Interviewer: The target is the Activator of Hsp90 ATPase-like protein from Microbacterium: MPFRNAATLQAWLEEFLASGDHAGFAGTVRVIPQDGADGADTGLVGVKFERLSTTTAIRPEQPGSARWLVSFEPRDTPVSMPPEQVSALAEDLTYVARLCRFLEQKSAQYLEGDQP

The starting nanobody, numbered sequentially along its chain, is: QVQLQESGGGLVQAGGSLRLSCAASGFTVPALLDGWYRQAPGKEREFVAWILFDGYTNYADSVKGRFTISRDNAKNTVYLQMNSLKPEDTAVYYCARITLDDDEIEYYWGQGTQVTVSS

Structure prediction before any mutation:
């Protein structure tokens, strides 16, 4: 598999979801299909939170880096939530952080040549 | 009402430069990313470059070092600076925008602008 193209990221996302050692995510996580003819290192993950309308993505820190970042678009308007919804959002954010760390681990393993 | 409009295409000699523009209007949902694709006659549309809402960029290997994507948020416009053009770069260039709204990935395309690179 080419490094971090859409197909590779989709396989990694499916592996993460199958692990089952985390709470479900109330929002949406999607691999964004941006592959061109060569397909290498073009992968991107879009995130939409159920309780936060801010556009969010999980993307590499830079091309070729095993590190990943979660980016949040700035908000124009305030959001207010009761405490139980804040707790639910915290669980969603924890899920996204775990997915981001998983993508880092898979990327590092690939770059070290551990992939078959 | 949503529209992506490309401009800046034309005829240029090999080794020359062009700058493409893509003006976006009518969108009520922020862009996840904007990108440039191209299609040469008889070939499939291929990825050229994209820029994420936070400024992170990516390029096809065939254009790295020669093309630069950028965005002017105040003008809601995305640019593709194309340097060291080759005849192989001849294609119709399309601007694209991806949004993620609710549970839907939505794709928007411009009409395309012709770039012709003569030898």
């Amino acid at each position: 598999m080419p490094f971090r193209n859409a197909a590779t990221l989709q396989a990694w996302l499916e592996e993460f979801l199958a692990s089952g050692d985390h709470a479900g995510f109330a929002g949406t996580v999607r691999v964004i299909p941006q592959d061109g003819a060569d397909g290498a290192d073009t992968g991107l993950v879009g995130v939409k939170f159920e309780r936060l309308s801010t556009t969010t993505a999980i993307r590499p820190e830079q091309p070729g880096s095993a590190r990943w970042l979660v980016s949040f678009e700035p908000r124009d308007t305030p959001v207010s939530m009761p405490p139980e919804q804040v707790s639910a959002l915290a669980e969603d954010l924890t899920y996204v952080a775990r997915l981001c760390r998983f993508l880092e681990q898979k990327s590092a393993q690939y770059l070290e040549g551990d992939q078959p | 009402q949503v529209q992506l409009q490309e401009s800046g295409g034309g005829l240029v000699q090999a080794g020359g430069s062009l700058r493409l523009s893509c003006a976006a209007s009518g969108f009520t949902v922020p862009a996840l990313l904007d990108g440039w694709y191209r299609q040469a006659p008889g070939k499939e549309r291929e990825f050229v470059a994209w820029i994420l809402f936070d400024g992170y960029t990516n390029y096809a290997d065939s254009v790295k070092g020669r093309f630069t994507i950028s965005r002017d948020n105040a003008k809601n416009t995305v640019y593709l600076q194309m340097n060291s053009l080759k005849p192989e770069d001849t294609a119709v260039y399309y601007c694209a925008r991806i949004t993620l709204d609710d549970d839907e990935i939505e794709y928007y395309w411009g009409q395309g602008t012709q770039v012709t690179v003569s030898s």

Designer: All structures and binding outcomes here are computed predictions, not assay results.

Interviewer: What happens with the binder mutations leucine 32 to tyrosine and leucine 33 to histidine, in CDR1?

Designer: Predicted binding is reduced. Tyr32 adds hydrogen bonds to the target backbone at Val47 and Thr56, while His33 loses contact with target Gln34. Either mutation could be responsible.

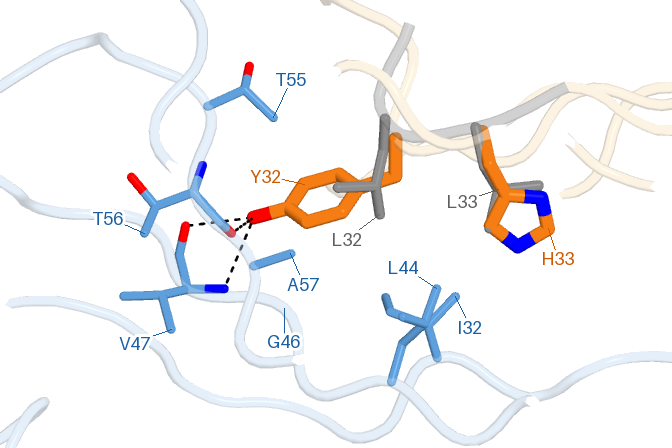
Leucine 32 to tyrosine and leucine 33 to histidine near target Ile32, Val47 and Thr56, with old side chains gray, new ones orange and target residues blue. Each close-up shows one of several predicted models, with close polar atoms joined by dashes; the text counts only contacts that most of the models share.

Interviewer: And proline 30 to glycine in CDR1, with aspartate 54 to glycine in CDR2?

Designer: That reduces predicted binding. Pro30 rests against target Glu73, and Asp54 forms a salt bridge with target Arg59 and a hydrogen bond to Ser71. The glycines keep none of this.

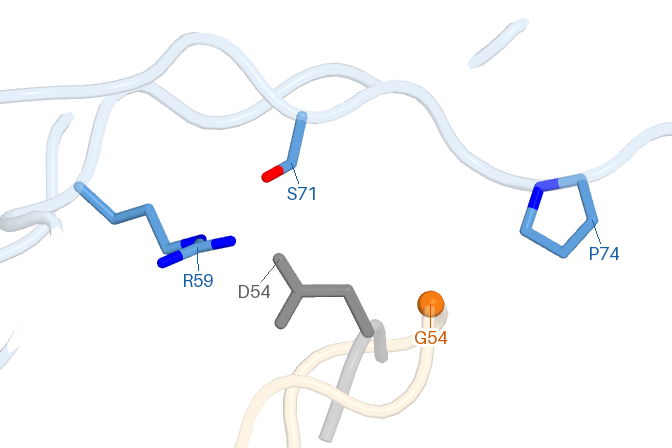
Aspartate 54 to glycine near target Arg59 and Ser71.

Interviewer: What about tryptophan 50 to tyrosine in CDR2 and isoleucine 105 to leucine in CDR3?

Designer: Predicted binding is improved, and this mutant becomes the parent sequence. Tyr50 adds a hydrogen bond to the backbone of target Thr42 and reaches Leu44. Leu105 covers target Arg30 and Ile32 as isoleucine does. Their contributions cannot be separated.

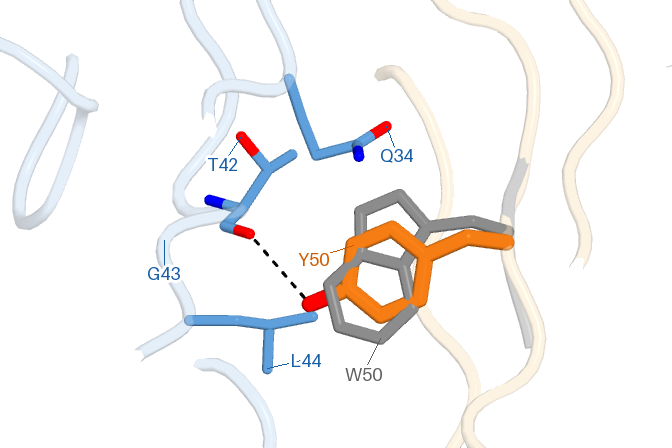
Tryptophan 50 to tyrosine near target Gln34, Thr42 and Leu44.

Interviewer: Leucine 100 to tyrosine and aspartate 103 to glutamate, both in CDR3?

Designer: Predicted binding is essentially unchanged, so the parent sequence stays. Tyr100 gains a hydrogen bond to target Thr28 while Glu103 gives one up, possibly an even trade.

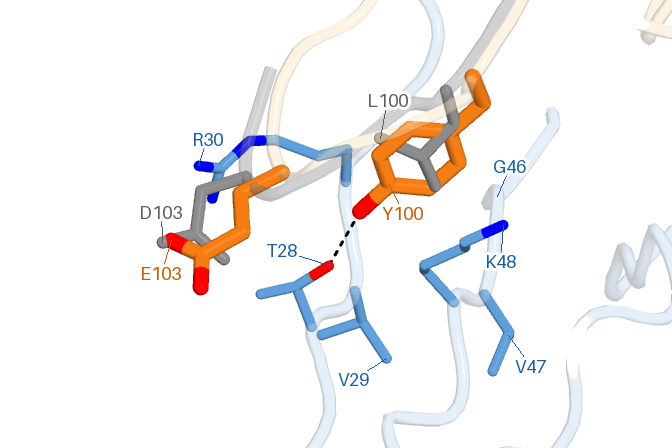
Leucine 100 to tyrosine and aspartate 103 to glutamate near target Thr28 and Arg30.

Interviewer: How does tyrosine 50 to tryptophan fare with aspartate 103 to phenylalanine?

Designer: The pair reduces predicted binding. Trp50 loses the hydrogen bond to target Thr42 and the contact with Gln34. Phe103 still touches target Thr28, but its ring cannot replace aspartate's hydrogen bond.

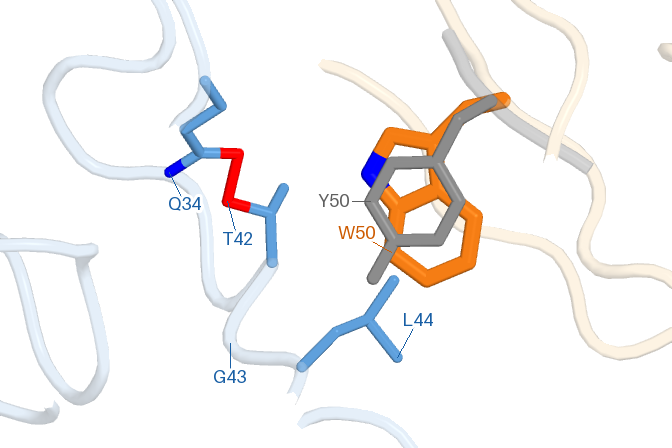
Tyrosine 50 to tryptophan near target Gln34 and Thr42.

Interviewer: Leucine 32 to glutamine with aspartate 54 to glutamine?

Designer: Predicted binding is greatly reduced, and no reliable binding arrangement emerges. The likely costs are a hydrophobic partner for target Ile32 and the negative charge facing Arg59.

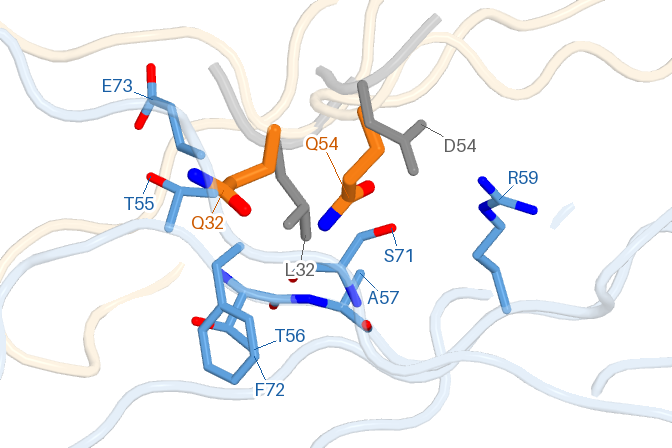
Leucine 32 to glutamine and aspartate 54 to glutamine, overlaid on the parent's pose near target Ala57, Arg59 and Ser71.

Interviewer: Tyrosine 56 to isoleucine and threonine 57 to methionine in CDR2, plus leucine 100 to lysine?

Designer: This mutant has sharply reduced predicted binding and cannot be placed with confidence. In the parent sequence, Tyr56 lies across target Arg59, Pro60, Gln62 and Pro63, while Thr57 is peripheral. Losing the ring may hurt, as may putting lysine near target Lys48.

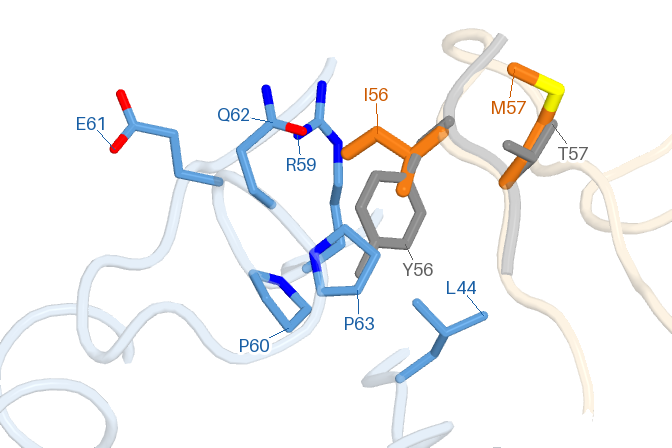
Tyrosine 56 to isoleucine and threonine 57 to methionine, overlaid on the parent's pose near target Arg59 and Pro63.

Interviewer: What comes of tyrosine 50 to arginine and leucine 52 to tyrosine, in CDR2?

Designer: A large reduction in predicted binding. Arg50 hydrogen-bonds to target Gln34 but leaves Thr42 and Leu44, and Tyr52 loses leucine's contact with target Ala57. This partly hydrophobic patch may suit neither charge at the first position nor bulk at the second.

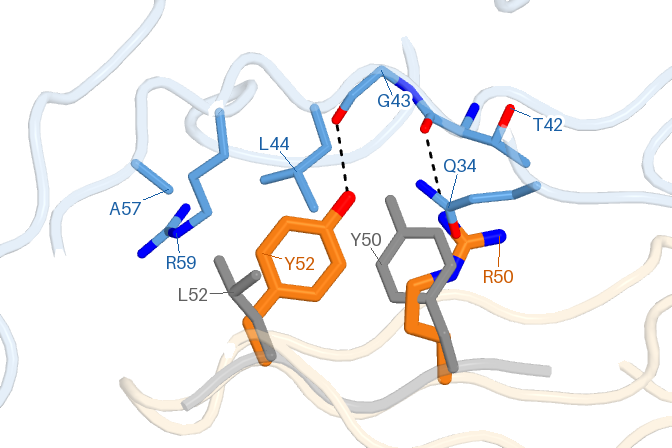
Tyrosine 50 to arginine and leucine 52 to tyrosine near target Gln34, Leu44 and Ala57.

Interviewer: Aspartate 54 to threonine, with aspartate 101 to tyrosine in CDR3?

Designer: Predicted binding is strongly reduced. Two salt bridges disappear, from Asp54 to target Arg59 and from Asp101 to target Lys48. Binder Asp103 takes over the latter, so I suspect the former matters more.

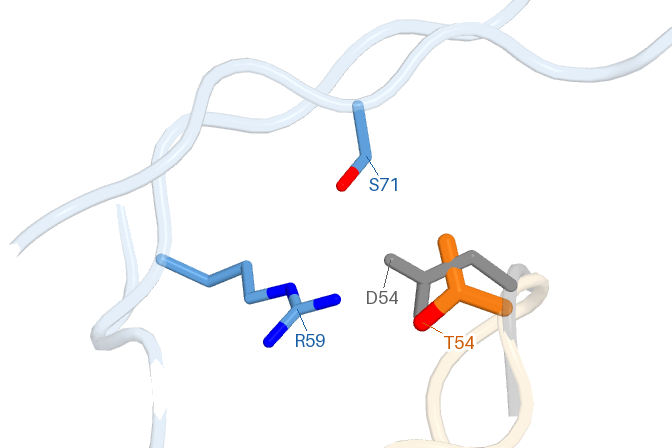
Aspartate 54 to threonine near target Arg59 and Ser71.

Interviewer: Phenylalanine 53 to tryptophan, tyrosine 56 to proline and aspartate 103 to serine?

Designer: Together they greatly reduce predicted binding, leaving the pose uncertain. In the parent's CDR2, Phe53 nestles between target stretches Thr55 to Ala57 and Ser71 to Glu73. Tryptophan may crowd that site, and proline may distort the loop.

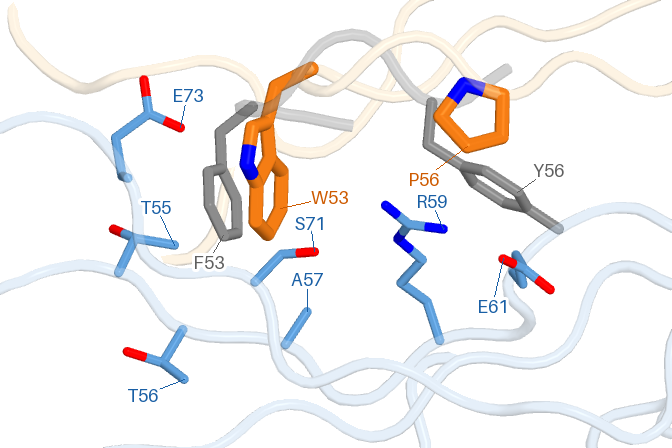
Phenylalanine 53 to tryptophan and tyrosine 56 to proline near target Thr55, Arg59 and Glu73.

Interviewer: What about alanine 31 to proline, tyrosine 50 to tryptophan and aspartate 102 to glycine, one in each CDR?

Designer: Predicted binding is reduced. Binder positions 31 and 102 only graze the target, before and after. Trp50 keeps target Leu44 but loses Gln34 and Thr42, a plausible cause in this mutant.

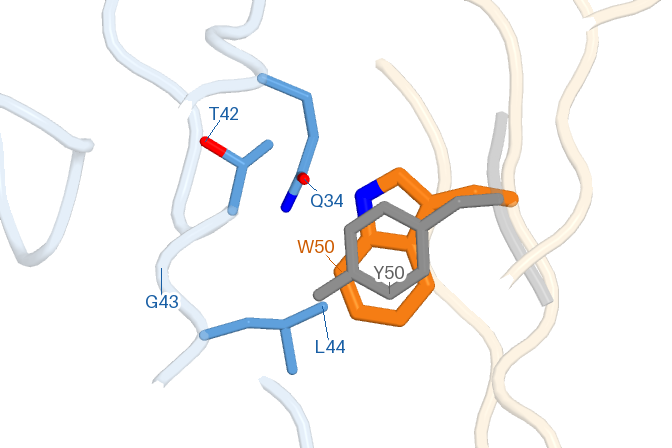
Tyrosine 50 to tryptophan near target Gln34, Thr42 and Leu44.

Interviewer: Tyrosine 56 to phenylalanine and aspartate 101 to serine?

Designer: Predicted binding holds about level, and the parent sequence stays. Phe56 keeps tyrosine's contacts, while Ser101 drops the salt bridge to target Lys48. Both the hydroxyl and that bridge appear dispensable.

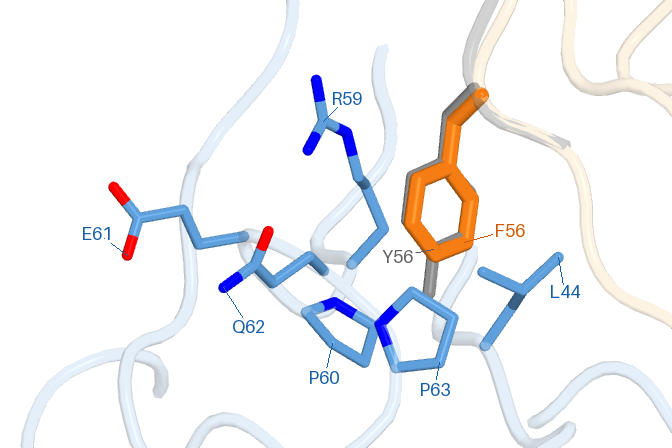
Tyrosine 56 to phenylalanine near target Arg59, Pro60 and Pro63.

Interviewer: Tyrosine 50 to tryptophan, leucine 100 to tryptophan and aspartate 102 to glycine?

Designer: These improve predicted binding, and all three enter the parent sequence. Trp100 keeps leucine's contacts with target Gly46 to Lys48 and extends to Thr28 and Arg30. The Gly102 backbone hydrogen-bonds to target Lys48, Trp50 bonds to target Gln34, and binder Glu104 gains a salt bridge with target Arg30. Since the other two mutations fare worse alongside Pro31, the broad Trp100 ring probably matters, though it is not tested alone.

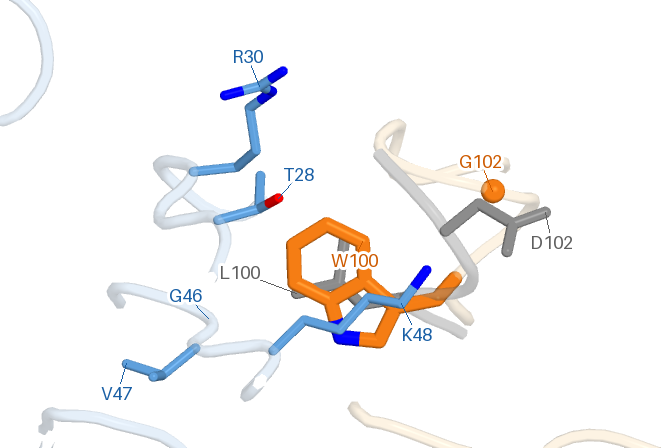
Leucine 100 to tryptophan and aspartate 102 to glycine near target Thr28, Arg30 and Lys48.

Interviewer: Glycine 102 to tryptophan and glutamate 104 to tyrosine, in CDR3?

Designer: Predicted binding is reduced. Position 102 loses its backbone bond to target Lys48, and position 104 its salt bridge to target Arg30. Neither new ring finds a steady resting place on the target.

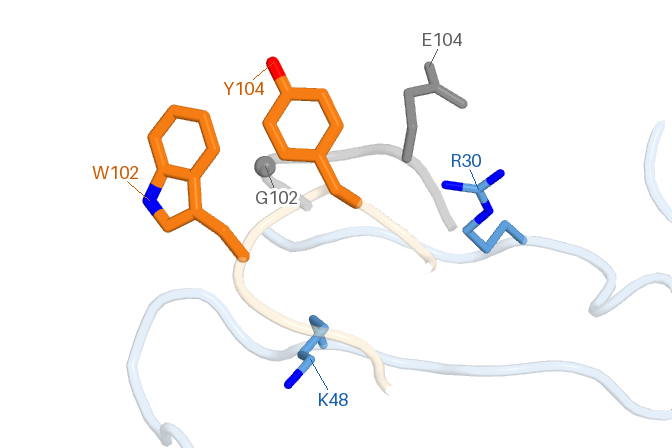
Glycine 102 to tryptophan and glutamate 104 to tyrosine near target Arg30 and Lys48.

Interviewer: How about leucine 52 to isoleucine with leucine 105 to aspartate?

Designer: The reduction in predicted binding is large. Ile52 no longer reaches target Ala57. Asp105 leaves target Ile32 and Pro33 and pairs with Arg30, which binder Glu104 releases. Hydrophobic contact seems to be surrendered for no net salt bridge.

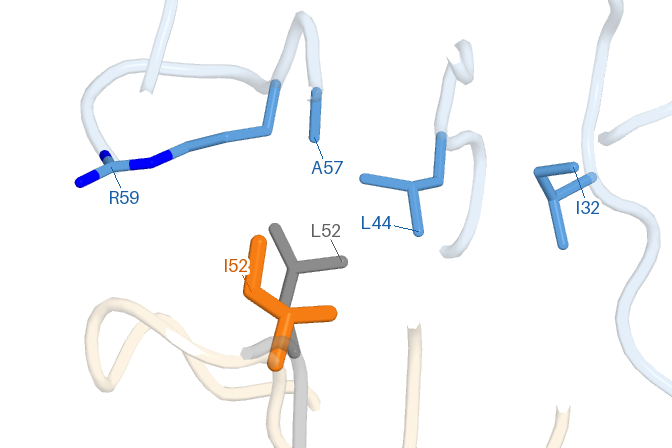
Leucine 52 to isoleucine near target Leu44, Ala57 and Arg59.

Interviewer: Leucine 52 to tryptophan, phenylalanine 53 to histidine and aspartate 54 to glutamate?

Designer: Predicted binding is greatly reduced. Trp52 takes over much of phenylalanine's site, and His53 retains only target Glu73. Glu54 keeps the charge yet misses target Arg59, suggesting that the acid must also be well placed.

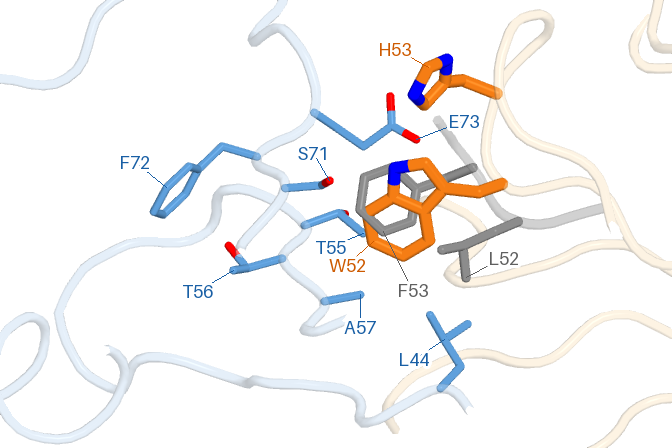
Leucine 52 to tryptophan and phenylalanine 53 to histidine near target Thr55, Ala57 and Glu73.

Interviewer: Leucine 32 to tryptophan, leucine 33 to arginine and tyrosine 56 to isoleucine?

Designer: They sharply reduce predicted binding. Trp32 spreads beyond target Ile32, and Arg33 pairs with target Asp35. However, Ile56 holds only target Arg59, and binder Trp50 loses its bond to target Gln34 and its contact with Thr42 and Leu44. Those losses apparently outweigh the gains.

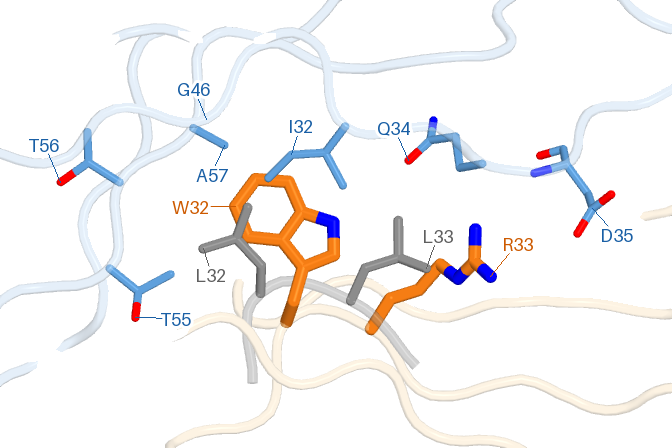
Leucine 32 to tryptophan and leucine 33 to arginine near target Ile32 and Asp35.

Interviewer: And tyrosine 56 to isoleucine with glutamate 104 to glutamine?

Designer: Predicted binding is reduced. Ile56 keeps target Arg59 but misses Leu44, Pro60, Gln62 and Pro63, which an aromatic ring reaches. Neutral Gln104 cannot form the salt bridge to target Arg30.

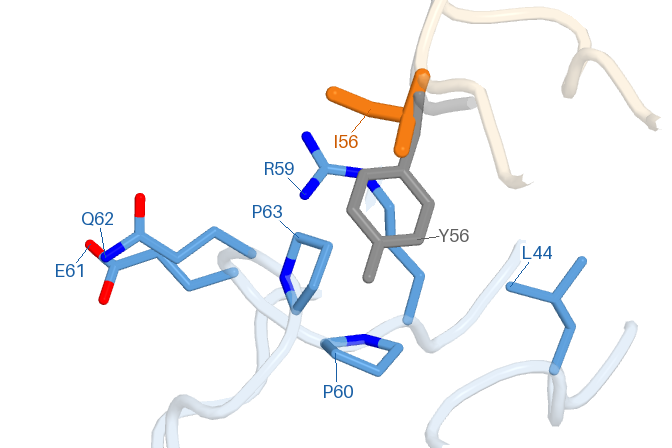
Tyrosine 56 to isoleucine near target Arg59, Pro60 and Pro63.

Interviewer: Isoleucine 98 to valine and tyrosine 107 to glutamine, in CDR3?

Designer: Predicted binding is improved, making this the parent sequence. Val98 preserves contact with target Ile32 and Pro33. Gln107 shifts a hydrogen bond from the backbone of target Pro33 to that of Asp35, and binder Leu33 settles against target Ile32, Gln34 and Leu44. Smaller side chains may allow a closer fit.

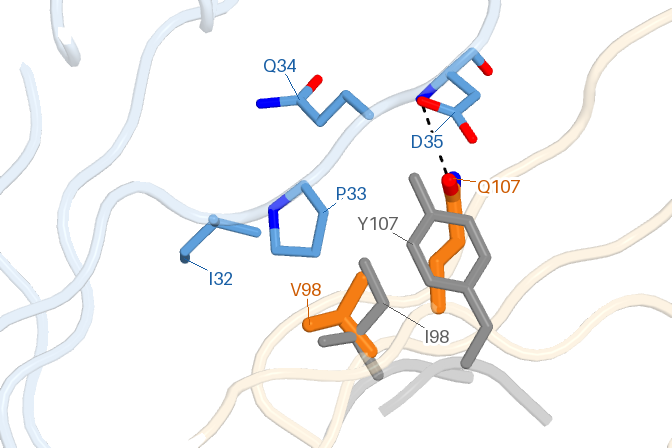
Isoleucine 98 to valine and tyrosine 107 to glutamine near target Ile32, Pro33 and Asp35.

Interviewer: Which design is best overall?

Designer: That one, with predicted binding greatly improved over the start and a confidently modelled interface. It carries Val98, Trp100, Gly102, Leu105 and Gln107, with position 50 back to its original tryptophan: QVQLQESGGGLVQAGGSLRLSCAASGFTVPALLDGWYRQAPGKEREFVAWILFDGYTNYADSVKGRFTISRDNAKNTVYLQMNSLKPEDTAVYYCARVTWDGDELEQYWGQGTQVTVSS

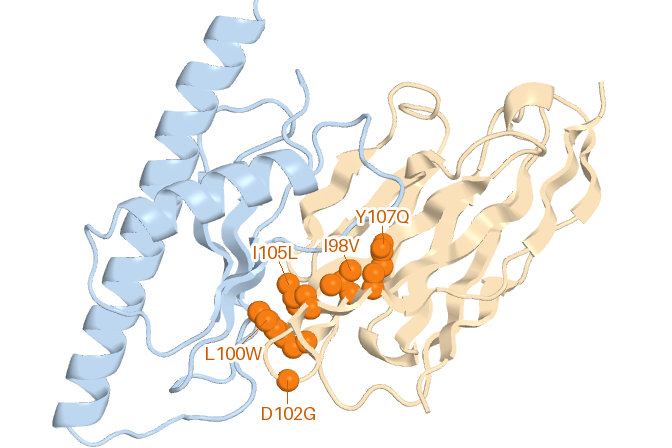
The final complex, with the target pale blue, the binder pale orange and side chains that differ from the start as orange spheres.

Interviewer: So what does this target want from a binder?

Designer: The mutations come in groups, so individual preferences are inferences. In CDR2, the predictions favor tryptophan or tyrosine at 50 against target Gln34, Thr42 and Leu44, with Leu52 and Phe53 beside target Ala57. They also favor aspartate at 54 facing target Arg59, and tyrosine or phenylalanine at 56 over target Pro60 and Pro63.

In CDR3, they favor Trp100 across the target's strands, Gly102 beside target Lys48 and an acid at 104 for target Arg30. Around target Ile32 and Pro33, they prefer modest aliphatic side chains at binder positions 32, 33, 98 and 105, with Gln107 bonding to the nearby backbone.

They disfavor mutants that replace Asp54, remove the aromatic ring at 56, enlarge 32, 52 or 53, or put charge at 50, 100 or 105. Extra contacts alone do not ensure better predicted binding, especially when they displace existing ones.